A methionine in a loop of the target, a DUF7811 domain-containing protein from Chlamydomonadales, sits at the center of this site, with side chains from both the framework and the CDRs of a nanobody gathered around it. All structures and binding effects described here are predicted by computation, and none has been measured.

Target sequence: MHRKQLVRPMPTWEEQSLCIGATFSVAATNGMDDTRRVSIEGFCQSVDYLFASVQDALESDLGGEVLMHERQIKSGLHEVLKLTVAVPFLFGVPPQLEVLNEAIRTGGGIVDRVRHVWLIQAGSGL

Starting nanobody: QVQLVESGGGLVQAGGSLRLSCAASGSNLADRDTGWYRQAPGKQRELVAAIMRKRKAQYADSVKGRFTLSRDNAKNTVYLQMNSLKPEDTAVYYCNVWEDSFYWGQGTQVTVSS

Computed backbone of the complex, before any changes:
């Protein structure tokens, strides 16, 4: 089965990150309720430059904050940045998700995947 | 135990003003993310204003320039000053805070007559 499929496999996520240097994952919510999340994943040459660009946007245009960040250097010299952010009007009208995406691109991020997760709302708050 | 109590709602003519208050106990709002939501009949609850720690207050475009969110740390209270009110602002207004989970007040009714 696999031998028929090995003529020219597409590069995996990990193989692409080794060519570009680093990967990132940005998890974002509005930080004000638990109704919706977005995950933005991709590649970058510098996790430091990407993180700085996102931080600048959070402090200026977005009015948000970094909830958590983690970076690791794995075998093979590539870095992994995991970032969780809160942006109050991420899903507002107009949505600030595009401003966050632009900050990622300005920081040298190449976005590969954007996933939305809708959570069941628990009715009114307590 | 966190409790939030909204007050200051009422009936007002279009163009008028109201100031909503959100008084907290069991949480110190000075160092917390807080916000104001509203829900009109038949509509989903929507975020109106929010303030994250050490950031400027953020507003929905529909209220920007008319509403102002502020904090009084001595009274452990968050305010929403609502100016130039429109009938479209008619809703129940709720404040919230994040501590170890999200806590919400009971809401205060704002009715803007045309």
């Amino acid at each position: 089965m696999h031998r028929k499929q090995l003529v020219r496999p597409m590069p995996t996520w990990e193989e692409q990150s080794l060519c570009i240097g680093a990967t990132f994952s940005v998890a974002a919510t509005n930080g004000m309720d638990d109704t919706r999340r977005v995950s933005i994943e991709g590649f970058c040459q510098s996790v430091d430059y990407l993180f700085a660009s996102v931080q600048d946007a959070l402090e200026s245009d977005l009015g948000g904050e970094v909830l958590m960040h983690e970076r690791q250097i794995k075998s093979g010299l590539h870095e992994v940045l995991k970032l969780t952010v809160a942006v109050p009007f991420l899903f507002g009208v107009p949505p600030q998700l595009e401003v966050l995406n632009e900050a990622i691109r300005t920081g040298g991020g190449i976005v590969d995947r954007v996933r939305h997760v809708w959570l069941i709302q628990a009715g009114s708050g307590l | 135990q966190v409790q939030l109590v909204e007050s200051g709602g009422g009936l007002v003519q279009a163009g008028g003003s109201l100031r909503l208050s959100c008084a907290a106990s069991g949480s110190n709002l000075a160092d917390r993310d807080t916000g104001w939501y509203r829900q009109a009949p038949g509509k989903q609850r929507e975020l109106v204003a929010a303030i994250m720690r050490k950031r400027k207050a953020q507003y929905a475009d529909s209220v920007k320039g008319r509403f102002t969110l502020s904090r009084d740390n001595a009274k452990n209270t968050v305010y929403l000053q609502m100016n130039s009110l429109k009938p479209e602002d008619t809703a129940v207004y709720y404040c919230n805070v994040w501590e170890d989970s999200f806590y919400w007040g009971q809401g205060t009714q704002v009715t803007v007559s045309s």

Numbering runs sequentially along each chain, with no antibody scheme. The methionine is target M32, contacted by binder Y37, L47, A50 and F102. Beside it, CDR2 lies along target G63, G64 and E65, while target P88 and F89 offer a hydrophobic patch. Each variant is built on the reference, the best design so far, and compared with it.

## Variant 1: T34S/R55G

With T34S/R55G, computed binding goes down sharply. Binder R55, in CDR2, packs against target E59 and G63 and hydrogen-bonds to the G64 backbone, whereas glycine keeps no stable contact. Nearby, binder M52 loses target G31 and A86. CDR1 position 34 only grazes target M32 as either residue, so the missing arginine is the likelier cause.

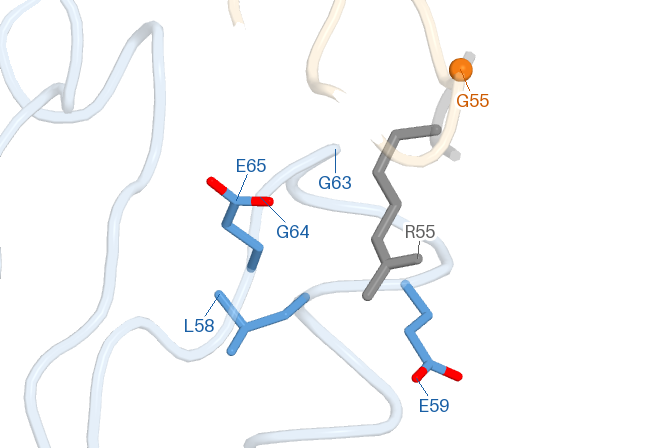
R55G near target E59, G63 and G64, with the old side chain in gray, the new one in orange and target residues in blue. These views use one predicted model apiece and draw its polar contacts as dashes; the text follows the consensus of the predictions, so the two can differ.

## Variant 2: D33P/F102Y

Computed binding goes down for D33P/F102Y. Proline in CDR1 removes a negative charge that lies close to target E65, but barely reaches the target itself. In CDR3, F102 covers target G31 through D34; tyrosine adds a hydrogen bond to D34 and gives up G31. Binder M52 also loses target A86. Either mutation could be responsible.

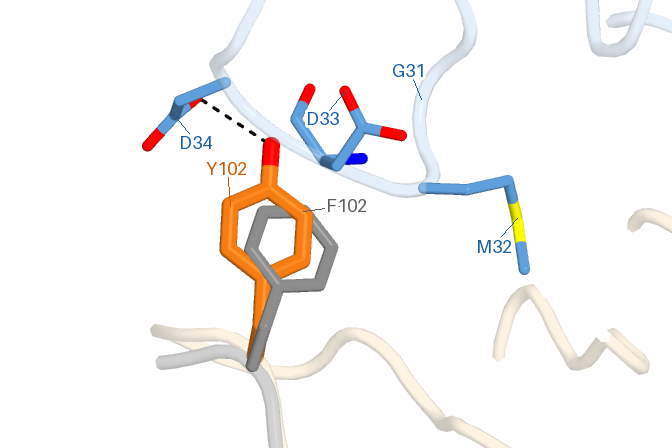
F102Y beside target G31, M32, D33 and D34.

## Variant 3: R55K/Y59L

R55K/Y59L brings a large drop in computed binding. Lysine keeps the charge and the hydrogen bond to the target G64 backbone, but not the packing on E59 and G63, perhaps because it lacks arginine's broad guanidinium group. CDR2 position 59 skims target F89 before and after. Binder A50 and M52 shed contacts too.

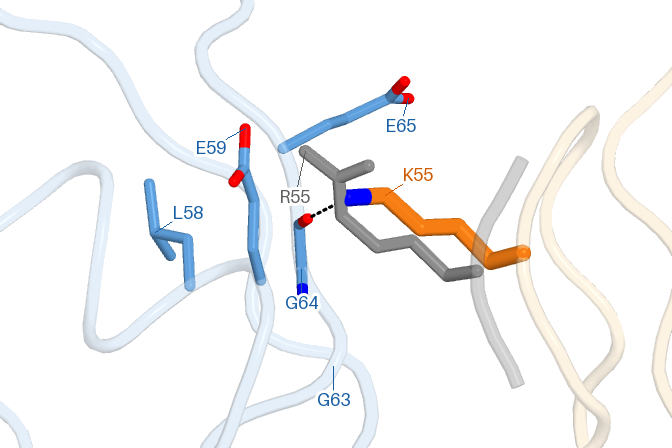
R55K next to target E59, G63 and G64.

## Variant 4: R55T/Y59D

For R55T/Y59D, computed binding falls steeply. The short threonine packs on target G63 and bonds to its backbone, leaving E59 and G64 behind. Binder D59 hardly touches target F89, though it adds negative charge near an acidic site. Binder D61 picks up target V93, while M52 loses target G31.

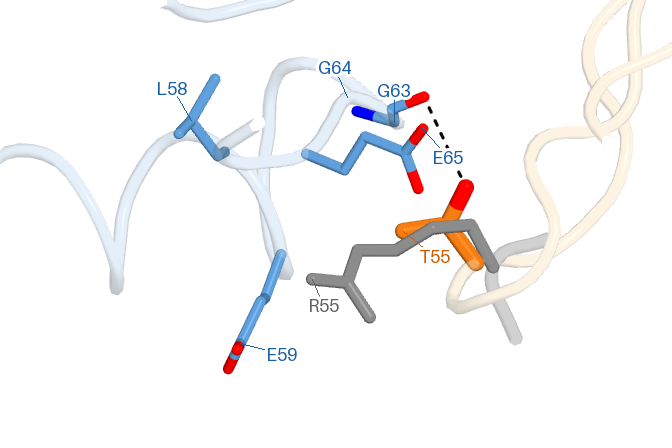
R55T with target E59, G63 and G64.

## Variant 5: T34W/F102N

T34W/F102N sends computed binding far down. The complex has no reliable pose, so the new contacts cannot be read. Plausibly, asparagine cannot replace the ring that covers the target M32 loop, or tryptophan crowds the edge of M32.

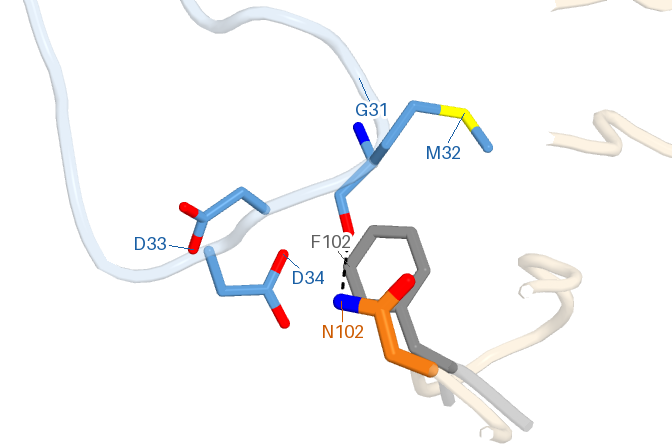
F102N at the target loop from G31 to D34.

## Variant 6: Q58Y/F102N

Computed binding also drops heavily with Q58Y/F102N, and the pose is again uncertain. Binder Q58, in CDR2, normally rests on target L62, G63 and F89, where tyrosine would add bulk. F102N is shared with the previous variant, which makes it a suspect without proving the case.

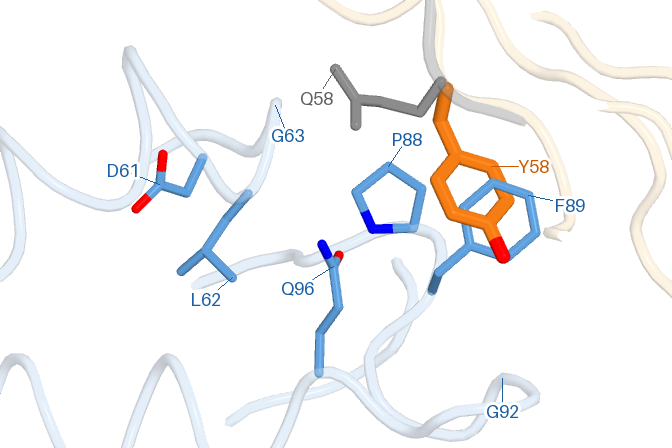
Q58Y, overlaid on the earlier design's pose, near target L62, G63 and F89.

## Variant 7: T34I/Y59G

Under T34I/Y59G, computed binding goes down. Both positions remain marginal, 34 by target M32 and 59 by target F89. Binder Q58 gains a hydrogen bond to the target G63 backbone, and M52 loses target G31 and A86. Direct contacts explain little here; glycine may loosen CDR2.

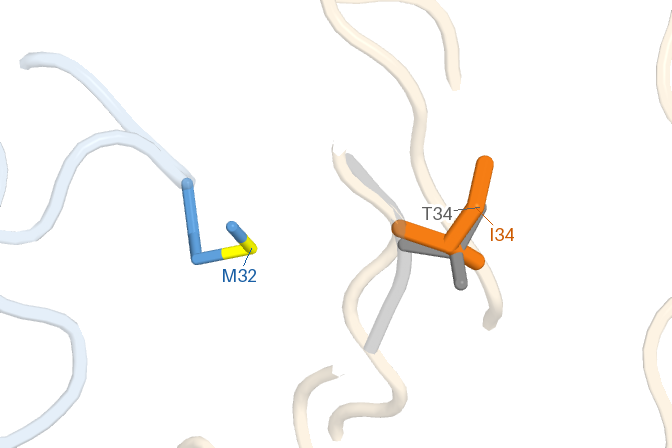
T34I beside target M32.

## Variant 8: G35M/R55L

G35M/R55L lowers computed binding greatly, and no dependable pose emerges. Binder G35, in CDR1, just brushes target M32, so a long side chain may compete for that space. Leucine at 55 also lacks the arginine's polar tip.

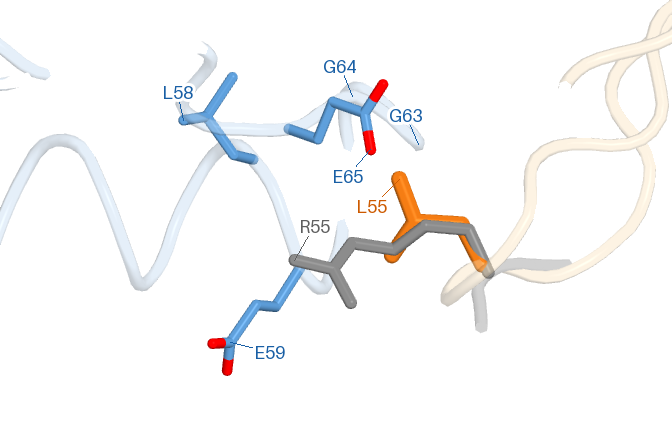
R55L, overlaid on the earlier design's pose, by target E59, G63 and G64.

## Variant 9: R55W/Y59F

A steep decline in computed binding follows R55W/Y59F. Tryptophan retains packing on target E59 and the bond to the G64 backbone, but loses G63 and the positive charge. Binder F59 is as peripheral as the tyrosine, and M52 again loses target G31 and A86. Together with the lysine result, this suggests that arginine's shape and charge both matter, though position 59 changes in both cases.

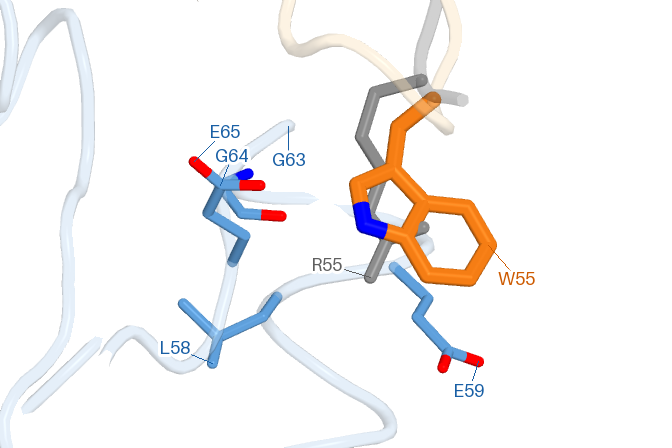
R55W against target E59, G63 and G64.

## Variant 10: T34K/M52E

With T34K/M52E, computed binding goes down a long way. There is no trustworthy pose to inspect. In the reference, CDR2 residue M52 spans target G31, G64, E65, A86 and P88. Glutamate would probably bury a charge there, next to the like-charged E65, and the lysine's share is unknown.

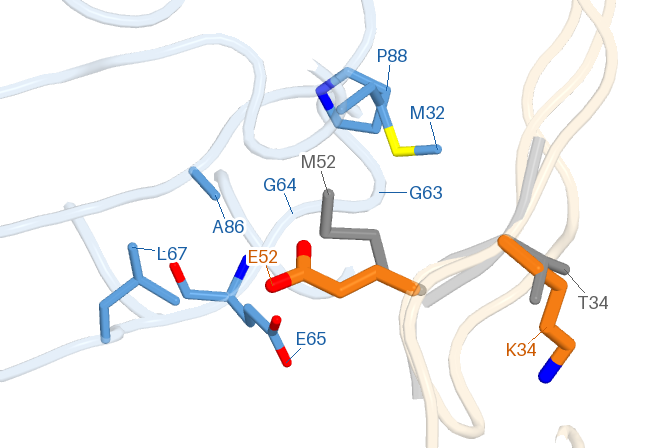
M52E and T34K, overlaid on the earlier design's pose, with target M32, E65, A86 and P88.

## Variant 11: A50Y/Q58R

Computed binding is much lower for A50Y/Q58R, which cannot be placed with confidence. Binder A50, in CDR2, fits against target M32 and P88, likely leaving too little room for tyrosine. Arginine at 58 would also bring charge to the nonpolar surface around target F89.

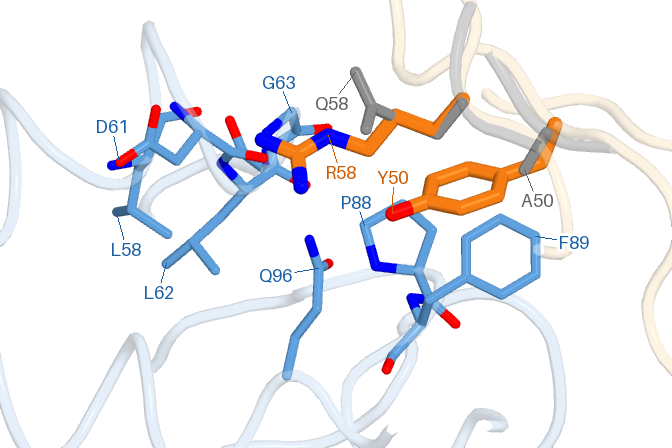
Q58R and A50Y, overlaid on the earlier design's pose, near target G63, P88 and F89.

## Variant 12: R55F/F102K

R55F/F102K takes computed binding down sharply and leaves the pose unresolved. The binder loses both the arginine reaching target E59 and G64 and the ring over target M32. Lysine might seem suited to target D33 and D34, but any benefit is hidden in this pair.

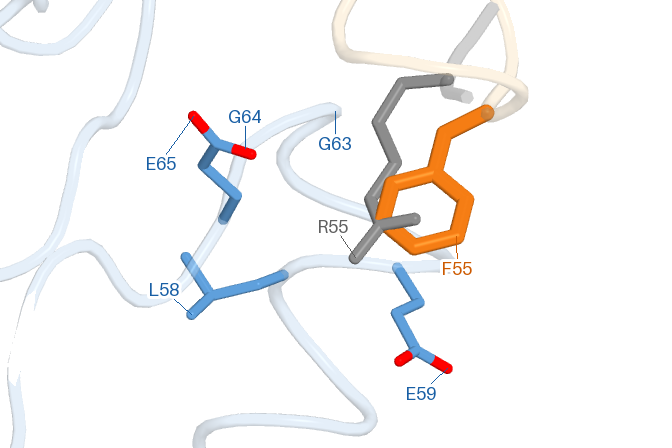
R55F near target E59, G63 and G64.

## Variant 13: D33R/Q58F

With D33R/Q58F, computed binding goes up, and this becomes the reference. Binder R33 removes the like charge near target E65, hydrogen-bonds to the G31 backbone and packs on L67. Binder F58 keeps target G63 and F89, trading L62 for G64 and P88. Binder R53 adds a backbone hydrogen bond to target E65, while R55 loses its packing on E59 and G63, and M52 loses G31. Either mutation could account for the gain.

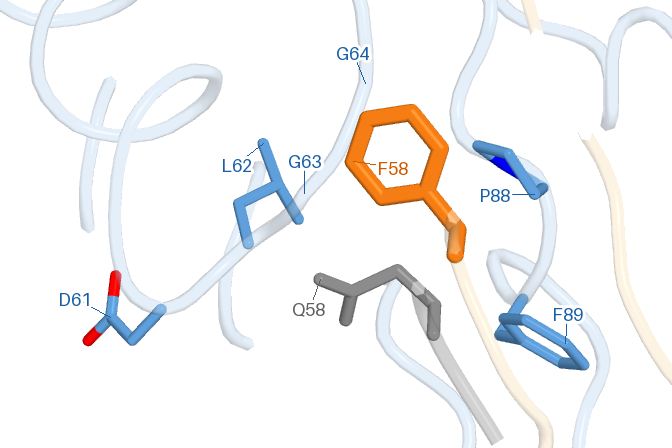
Q58F among target G63, G64, P88 and F89.

## Variant 14: F102N

F102N alone makes computed binding fall steeply. Packing across target G31 to D34 gives way to a hydrogen bond with the M32 backbone. Binder Y37 loses its hold on target D33, and R33 leaves target L67. New salt bridges, from binder R33 to target E65 and binder K54 to target E59, do not compensate. The ring's coverage appears essential, which could also explain variants 5 and 6.

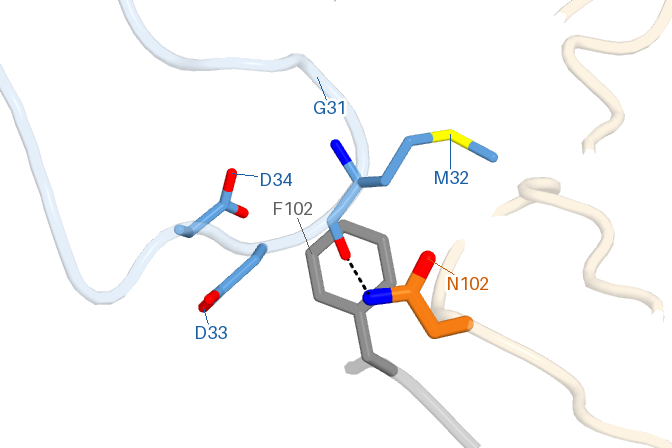
F102N facing target G31, M32, D33 and D34.

## Variant 15: F58Q

Computed binding goes up with F58Q, which restores the original glutamine and gives a new reference. Q58 packs on target G63, P88 and F89, giving up only G64. Binder R33 now packs on target G31 and E65 and forms a salt bridge with E65, so the smaller residue may let the nanobody settle better. Only D33R remains from variant 13, so the gain over the start belongs to it.

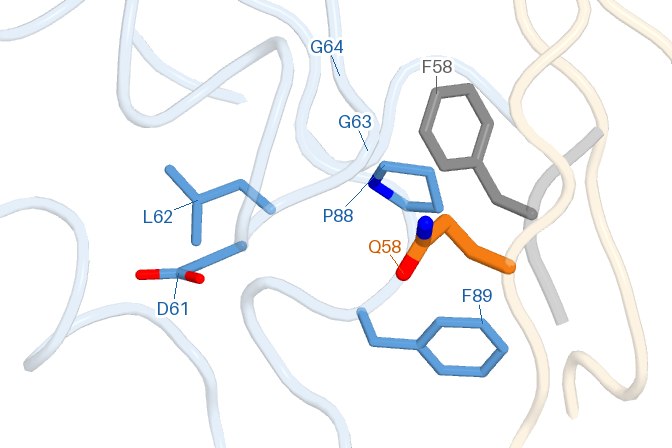
F58Q with target G63, P88 and F89.

## Variant 16: T34S/K56S

T34S/K56S leaves computed binding essentially unchanged, and the reference stays. Binder K56, in CDR2, hydrogen-bonds to the target S60 backbone; serine makes no lasting contact, but R55 regains target E59. Position 34 still only grazes target M32. The apparent tolerance of T34S points toward R55G as the problem in variant 1, although the background differs.

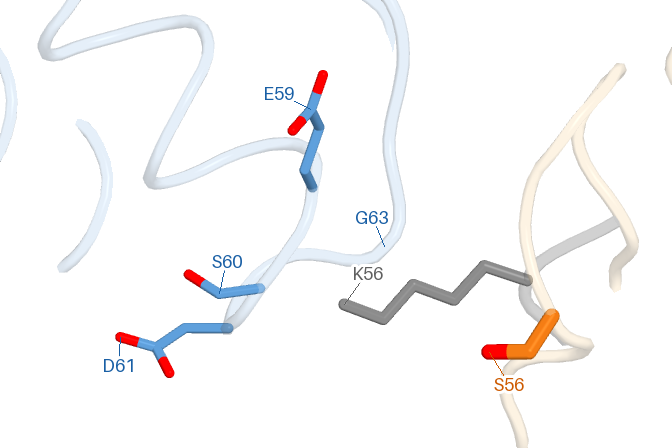
K56S near target E59 and S60.

## What this target wants

The best design is variant 15, the starting nanobody with D33R alone. Its computed binding is higher than the start's, and its interface is predicted with moderate confidence.

Final nanobody: QVQLVESGGGLVQAGGSLRLSCAASGSNLADRRTGWYRQAPGKQRELVAAIMRKRKAQYADSVKGRFTLSRDNAKNTVYLQMNSLKPEDTAVYYCNVWEDSFYWGQGTQVTVSS

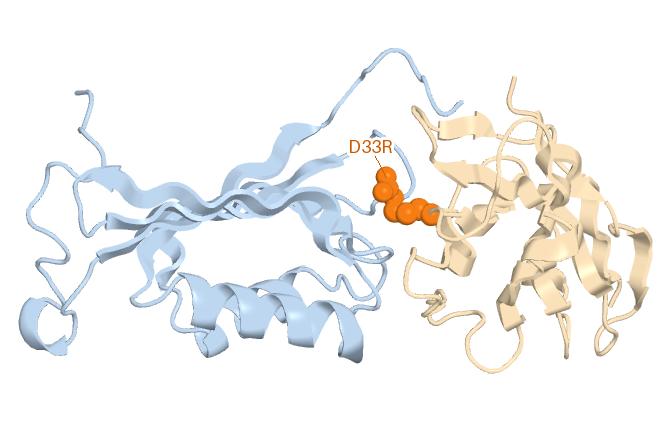
The final complex, with the target in pale blue, the binder in pale orange and the changed side chain, R33, as orange spheres.

The predictions favor positive charge facing target E65, supplied by binder R33 and R53, and a largely nonpolar enclosure for target M32, built from binder Y37, L47, A50, M52 and F102. Phenylalanine at 102 has the clearest support, since asparagine there is costly on its own. Against target P88 and F89, binder Q58 does better than phenylalanine. Arginine at 55 seems worth keeping: every variant replacing it fares much worse, although each carries a second mutation and R55 is not among the final design's main contacts. Serine appears acceptable at 34 and 56.

The predictions argue against aspartate at binder position 33 and, more tentatively because the evidence comes from paired mutations, against an acid at 52 or bulk at 35 and 50, where the nanobody closes around target M32.